Student: Which surface does this minibinder cover on gluconokinase from Gluconobacter oxydans?

The target is: MTEHETQMGLKPRFLVVMGVSGTGKTTVATGLATRLGWHFQEGDALHPPANVEKMSTGQPLTDADRAPWLALCHDWLREQVKAGHGAVLTCSALKRSYREQLRGDDLPIEFVHIDTSTGELADRLQRREGHFMPASLLPSQLATLEVPGDDEPVIRVSGEKHPDVVLEELIRHFQAED

The starting binder is: QDPFEAIFEAAEELREEYEDDPEFRETFDKLMEWKKAFEAGTLTPEERVDVVTAVLQNVTFEEVLEEFLAFLKEQ

Predicted starting complex, target first:
């Protein structure tokens, strides 16, 4: 596929915005898509009906349940790469095996890891104390996270900054590479 | 705690932040109607699918969904 510049003189990119809950993935991803004219997909919207039914009965998803979902996310990314317009998908993508399935053999996708300090994330979740989701669930999410290695195509950004600042940093990063 | 109560409570926490977003309001209003049925004990299995579907398909509710899924994993 021949690479073409998009709005703002940037080459199209195909991104997965990832990270644990509460890091602002959606705000950053939709902001990128809006500012750059790239296509946006929320990964959770691609869950097949069997997964939706399982969630509706209050049961957790297994990796076997996630595999067909990740395949649908991969298929969406593949179609975006083929079209060449630029794209952003949100997906927590906490395990390396999930990220490998999203990339498949050779898709030119990059992960944007929104990384927030444990203290800041705990503070965000603690402000919800007295509600259903106490900050005590944070250790489970962090224990699940397999931080992307240096051998993965990852761009690391701080989720402690306002999403607008994160967005500007990402755009400057892409401009510098182009 | 019923995991669906968690969805409704998390959605209510988002109202002030997103109350001017039309897409949020549309989904939020539906969630609050389903909440009434939930509290009355009349939320059907099909409506539970509808709740999960609404949260899955509206990007402003992504954190609600992720917290719900994390809650389910810990059960």
């Amino acid at each position: 596929m021949t690479e073409h510049e998009t709005q703002m003189g940037l080459k199209p990119r195909f991104l997965v915005v990832m990270g644990v809950s509460g890091t602002g993935k959606t705000t950053v991803a939709t902001g990128l898509a809006t500012r750059l004219g790239w296509h946006f997909q929320e990964g959770d919207a691609l869950h097949p009906p069997a997964n939706v039914e399982k969630m509706s009965t209050g049961q957790p998803l297994t990796d076997a349940d996630r595999a067909p979902w990740l395949a649908l996310c991969h298929d969406w990314l593949r179609e975006q790469v083929k079209a060449g317009h630029g794209a952003v998908l949100t997906c927590s993508a906490l395990k390396r095996s999930y990220r490998e399935q999203l990339r498949g053999d050779d898709l030119p996708i990059e992960f944007v890891h929104i990384d927030t300090s444990t203290g800041e994330l705990a503070d965000r979740l603690q402000r919800r104390e007295g509600h259903f989701m106490p900050a005590s669930l944070l250790p489970s999410q962090l224990a699940t996270l397999e931080v992307p290695g240096d051998d993965e195509p990852v761009i690391r950004v701080s989720g402690e900054k306002h999403p607008d600042v994160v967005l500007e940093e990402l755009i400057r990063h892409f401009q510098a590479e182009d | 705690q019923d995991p669906f109560e968690a969805i409704f409570e998390a959605a209510e926490e988002l109202r002030e932040e997103y109350e001017d977003d039309p897409e949020f309001r549309e989904t939020f209003d539906k969630l609050m109607e389903w909440k009434k049925a939930f509290e009355a004990g009349t939320l059907t299995p099909e409506e539970r699918v509808d709740v999960v579907t609404a949260v899955l398909q509206n990007v402003t509710f992504e954190e609600v969904l992720e917290e719900f899924l994390a809650f389910l994993k810990e059960q």

Tutor: It covers a patch of helices, loops and a little strand, where charged side chains lie beside nonpolar ones. Every structure and outcome here is computed, and nothing about binding is measured.

Student: The starting binder is our working design, then. How does E9F+V52E+K73M fare?

Tutor: It ranks far worse. Originally, binder Glu9 touches target Phe132, Lys73 hydrogen-bonds to target Thr144, and binder Val52 nestles against the target's Val52, Met55 and Ser56. Burying a charge there may be costly, but the variant has no reliable placement to inspect.

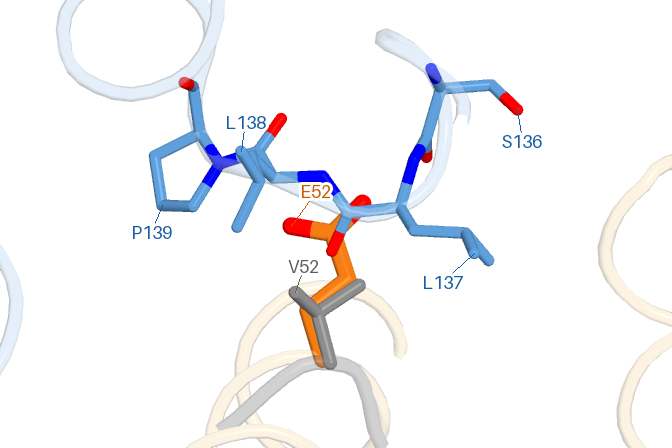
V52E near target Leu137 and Pro139, with the old binder overlaid on the new pose (old side chain gray, new orange, target blue). Throughout, dashed lines are the polar contacts of just the one model drawn; only those that persist from model to model count as bonds in the text.

Student: What about L56G+V59Q+E74F?

Tutor: This is also far inferior by the score, and its pose is uncertain. Binder Leu56 in helix 3 originally meets target Asp44 and Val52, loop residue Val59 meets target Thr26 and Phe40, and Glu74 meets target Leu137. Glycine may both remove packing and loosen the helix.

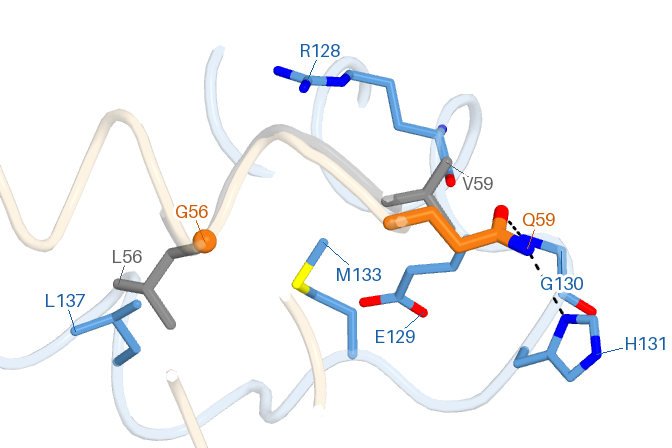
V59Q and L56G near target Arg128 and Met133, with the old binder overlaid on the new pose.

Student: And E62A+E67V+E74S, in helix 4?

Tutor: It ranks better and becomes the working design. Ala62 still touches target Thr26 but removes a negative charge beside target Glu42. Val67 gives up a salt bridge to target Arg128 and extends its packing from target Phe132 and Met133 to Pro134. Ser74 only grazes target Leu137. Less repulsion and more nonpolar contact could both contribute.

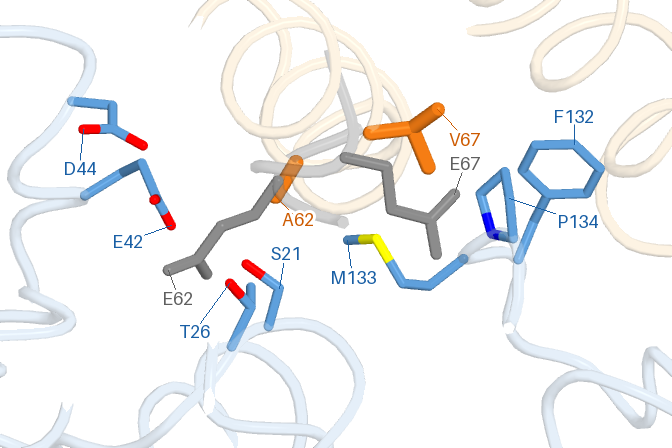
E67V and E62A with target Thr26, Glu42, Phe132 and Pro134.

Student: What does R48S+E66W do?

Tutor: Predicted binding is much weaker. Binder Glu66 pairs with target Lys25 and hydrogen-bonds to the target's Gly22 backbone. Tryptophan loses both links, reaching target Met133 and Leu137 as the pose shifts. Binder position 48 hardly meets target Ser56 either way.

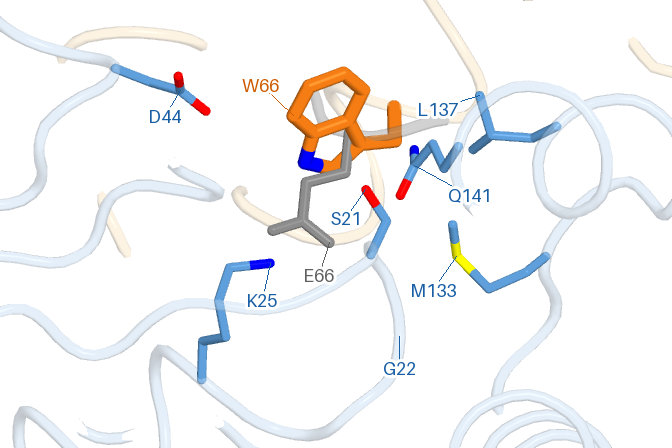
E66W with target Gly22, Lys25 and Met133.

Student: Suppose the pair is R48S+K73L?

Tutor: That ranks far worse too. Leu73 removes a positive charge near target Arg66 and meets the target's Gly58 to Pro60 loop, but the binder shifts, losing contacts with target Met55 and Ser56. The shared R48S is suspect, though never isolated.

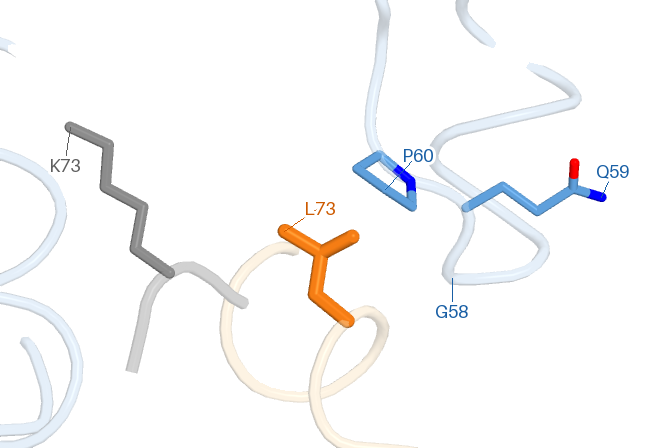
K73L with target Gly58, Gln59 and Pro60, the old binder overlaid on the new pose.

Student: How about E13Y+A70I?

Tutor: The ranking is essentially unchanged, so the working design stays. Tyr13 in helix 1 adds target His131 to its Phe132 contact, and Ile70 in helix 4 reaches beyond target Leu137 to Met133 and Gln141. Extra contact brings no evident gain.

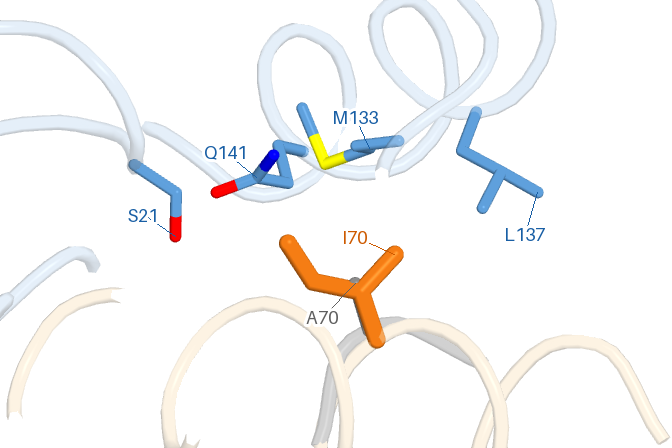
A70I with target Met133, Leu137 and Gln141.

Student: What comes of L56N+V59M+F68M?

Tutor: It ranks far worse, with no dependable pose. The original side chains lie against target Asp44 and Val52, Phe40, and Met55, respectively. Changing their shape and polarity together plausibly spoils that fit.

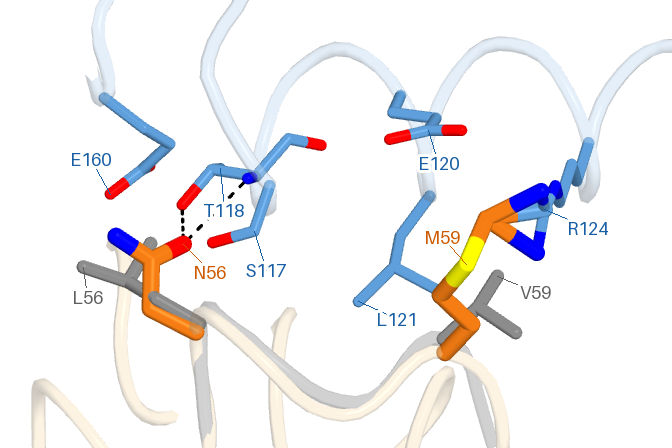
L56N and V59M near target Leu121 and Arg124, with the old binder overlaid on the new pose.

Student: And the single swap L69R?

Tutor: It is predicted to bind more weakly. Binder Leu69 rests on target Met55. Arginine instead gains a salt bridge to target Asp44 and a hydrogen bond to target His47, but approaches the target's positive Arg66. Repulsion and lost nonpolar packing seem to outweigh the new bonds.

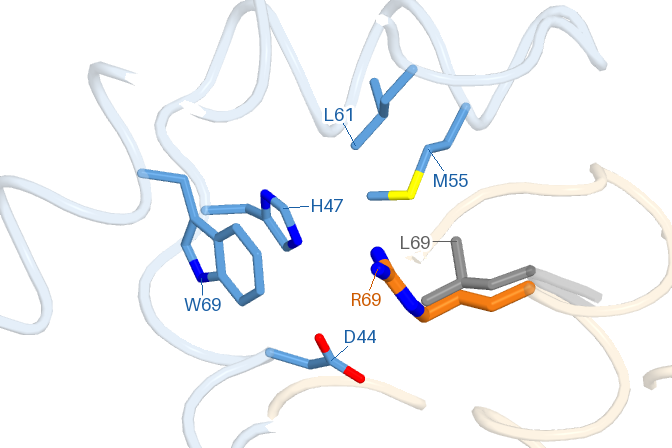
L69R with target Asp44, His47 and Met55.

Student: Where does E13F+E63L land?

Tutor: It is inferior by the score. Phe13 keeps target Phe132 and adds Arg128, while Leu63 exchanges a hydrogen bond to target His131 for contact with target Glu129. Leucine may be poorly suited to that polar loop edge.

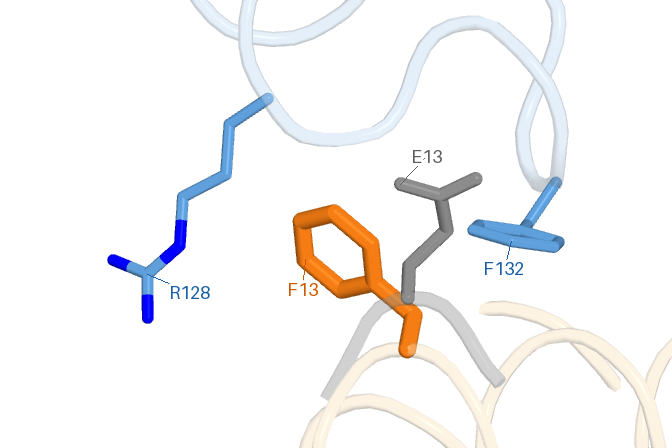
E13F with target Arg128 and Phe132.

Student: What happens with V52I+L56F+E66D?

Tutor: It ranks worse. Binder Ile52 keeps the same partners, while Phe56 leaves target Val52 and gains Ala45, His47 and Met55. Asp66 retains the charge but loses the links to target Lys25 and Gly22, suggesting that glutamate's extra reach matters.

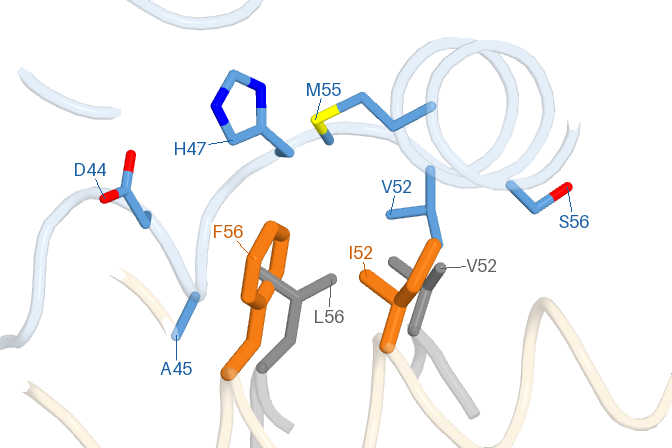
L56F and V52I with target His47, Val52 and Met55.

Student: And P45Q by itself?

Tutor: It ranks slightly better and is carried forward. Binder Pro45, in helix 3, has no consistent partner, whereas glutamine hydrogen-bonds to target Ser56. That bond may explain the small gain.

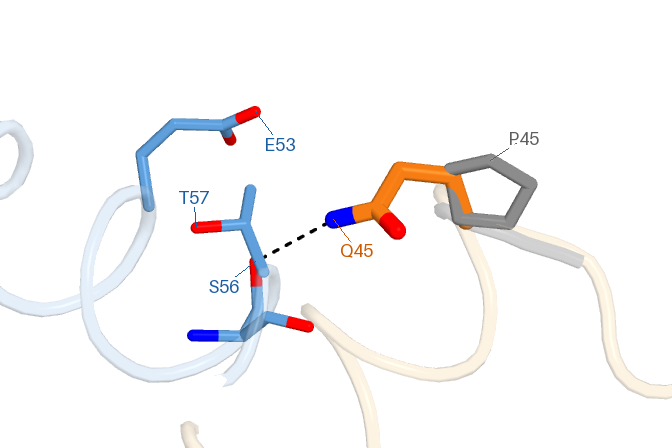
P45Q with target Glu53, Ser56 and Thr57.

Student: How does E13Y+L56V+A62Q compare?

Tutor: It comes out about level and is not kept. Tyr13 hydrogen-bonds to the target's Arg128 backbone, and Gln62 to target Glu42 and Asp44. The smaller Val56 keeps target Ala45 but loses Asp44 and Val52, so gains and losses may cancel.

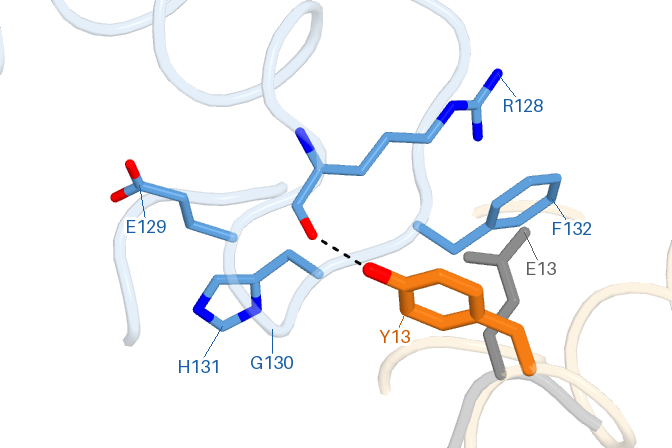
E13Y with target Arg128 and Phe132.

Student: What about the trial with V67Y+L72I?

Tutor: It is predicted to bind more tightly and becomes the working design. Tyr67 spans target Phe132, Met133 and Pro134 and adds Leu137, while binder Phe71 loses its contacts there. Ile72 holds the target's Gly58 to Pro60 loop but loses Met55. A broad ring plausibly suits the nonpolar patch, though neither swap is isolated.

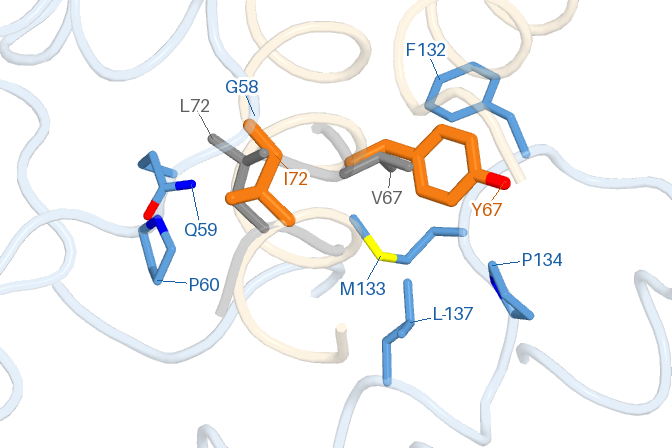
L72I and V67Y with target Pro60, Met133 and Leu137.

Student: And E66Y+Y67W?

Tutor: That ranks far worse. Trp67 keeps its packing and adds a hydrogen bond to the target's Phe132 backbone. Tyr66 hydrogen-bonds to target Thr26 and Glu42 but forfeits the salt bridge to target Lys25, which again looks hard to replace.

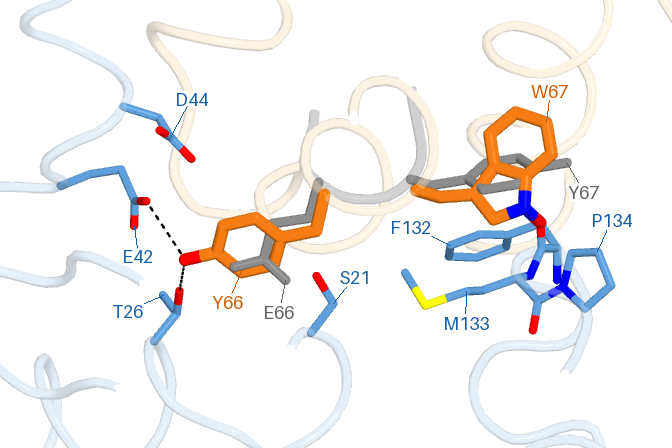
E66Y and Y67W with target Thr26, Glu42 and Phe132.

Student: What follows from F4L+R48Y?

Tutor: Much weaker binding is predicted, with no trustworthy pose. Beforehand, binder Phe4 leans on target Ser56 and Arg48 just brushes it. Those modest contacts do not explain so large a drop.

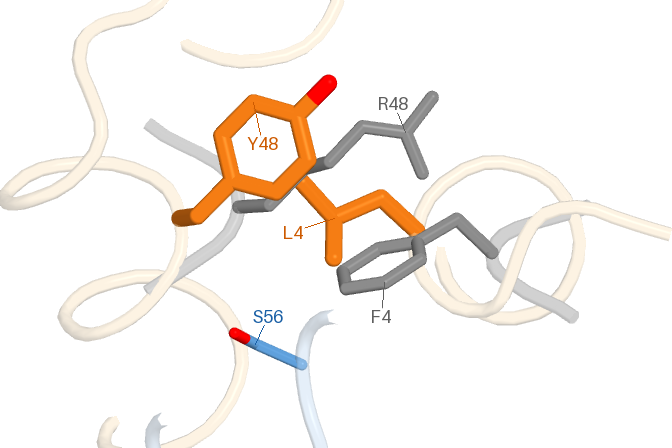
F4L and R48Y with target Ser56.

Student: How does S74I do?

Tutor: It ranks worse. Ile74 sits more fully against target Leu137, but binder Ala10, Leu14 and Glu63 lose target Phe132. The added bulk may disturb the fit elsewhere.

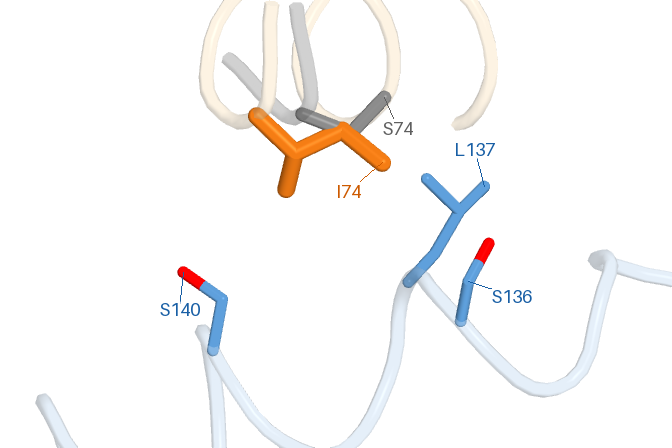
S74I with target Ser136, Leu137 and Ser140.

Student: And T53Y+L56F+I72L?

Tutor: By the score, it is inferior. Tyr53 gains firmer contact with target Val52, Phe56 adds target Ala45, His47 and Met55, and Leu72 also reaches that methionine. Binder Val52 and Leu69 lose it, so the newcomers may displace useful packing.

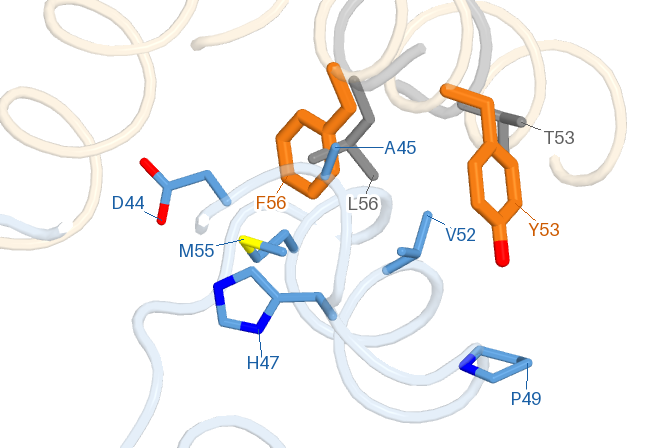
L56F and T53Y with target His47, Val52 and Met55.

Student: How does Q45E+Y67T turn out?

Tutor: It ranks far worse than the working design and cannot be placed reliably. Before the swaps, binder Gln45 hydrogen-bonds to target Ser56, and binder Tyr67 covers target Phe132, Met133, Pro134 and Leu137. Threonine is probably too small and polar for that patch, though the new charge at binder position 45 may also contribute.

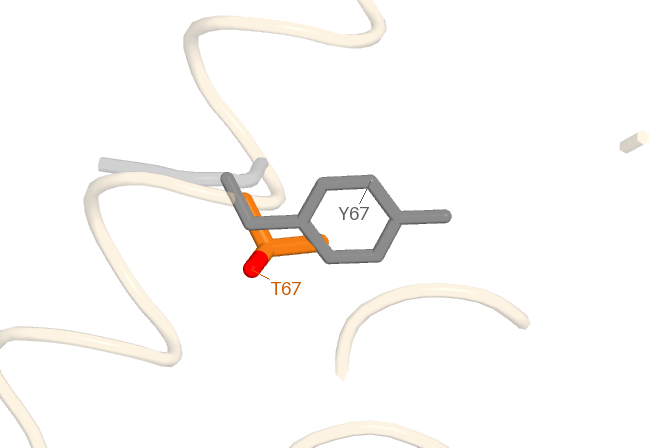
Y67T with the old binder overlaid on the new pose and no target residue near enough to draw.

Student: What does L65A+I72L give?

Tutor: It is superior by the score and is kept. Shrinking binder Leu65 ends its contact with target Asp44, while Leu72 regains target Met55. Binder Leu56 moves from target Val52 to Met55, and Gln57 hydrogen-bonds to the target's Ala45 backbone. Uncovering the acid and surrounding the methionine may both help.

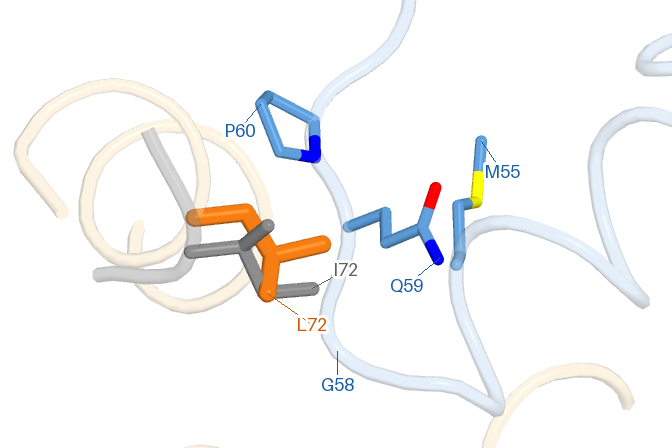
I72L with target Met55, Gly58, Gln59 and Pro60.

Student: Which design is best overall?

Tutor: That one, which ranks far better than the start. It carries P45Q+E62A+L65A+E67Y+E74S, with position 72 back at leucine.

Its sequence is: QDPFEAIFEAAEELREEYEDDPEFRETFDKLMEWKKAFEAGTLTQEERVDVVTAVLQNVTFAEVAEYFLAFLKSQ

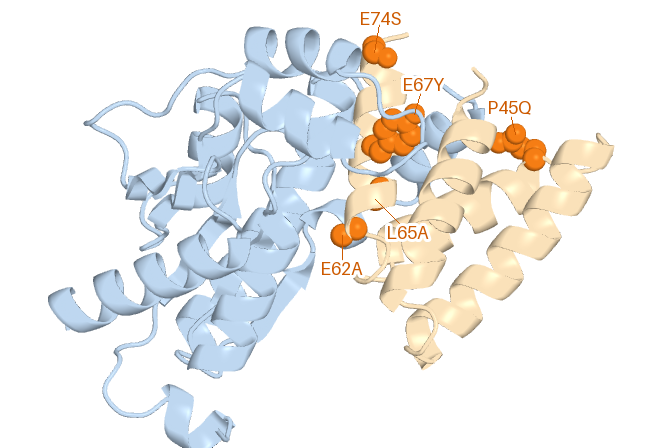
The final complex, with the target pale blue, the binder pale orange and side chains differing from the start as orange spheres.

Student: So what does this target want from a binder?

Tutor: The predictions favor nonpolar side chains around target Met55, supplied by binder Val52, Leu56, Phe68, Leu69 and Leu72. They also favor Val59 against target Phe40 and Tyr67 against target Met133 and Leu137. Among polar contacts, they favor Glu66 reaching target Lys25 and Gly22 and, slightly, Gln45 reaching target Ser56. Alanine at binder positions 62 and 65 appears to suit the acidic area around target Glu42 and Asp44.

They disfavor arginine at binder position 69 and isoleucine at 74. Replacing binder Glu66 or Arg48, or putting phenylalanine at 56, always accompanies a worse rank, though only alongside other swaps. Added contacts count for little in these predictions when existing packing or charge pairing is lost.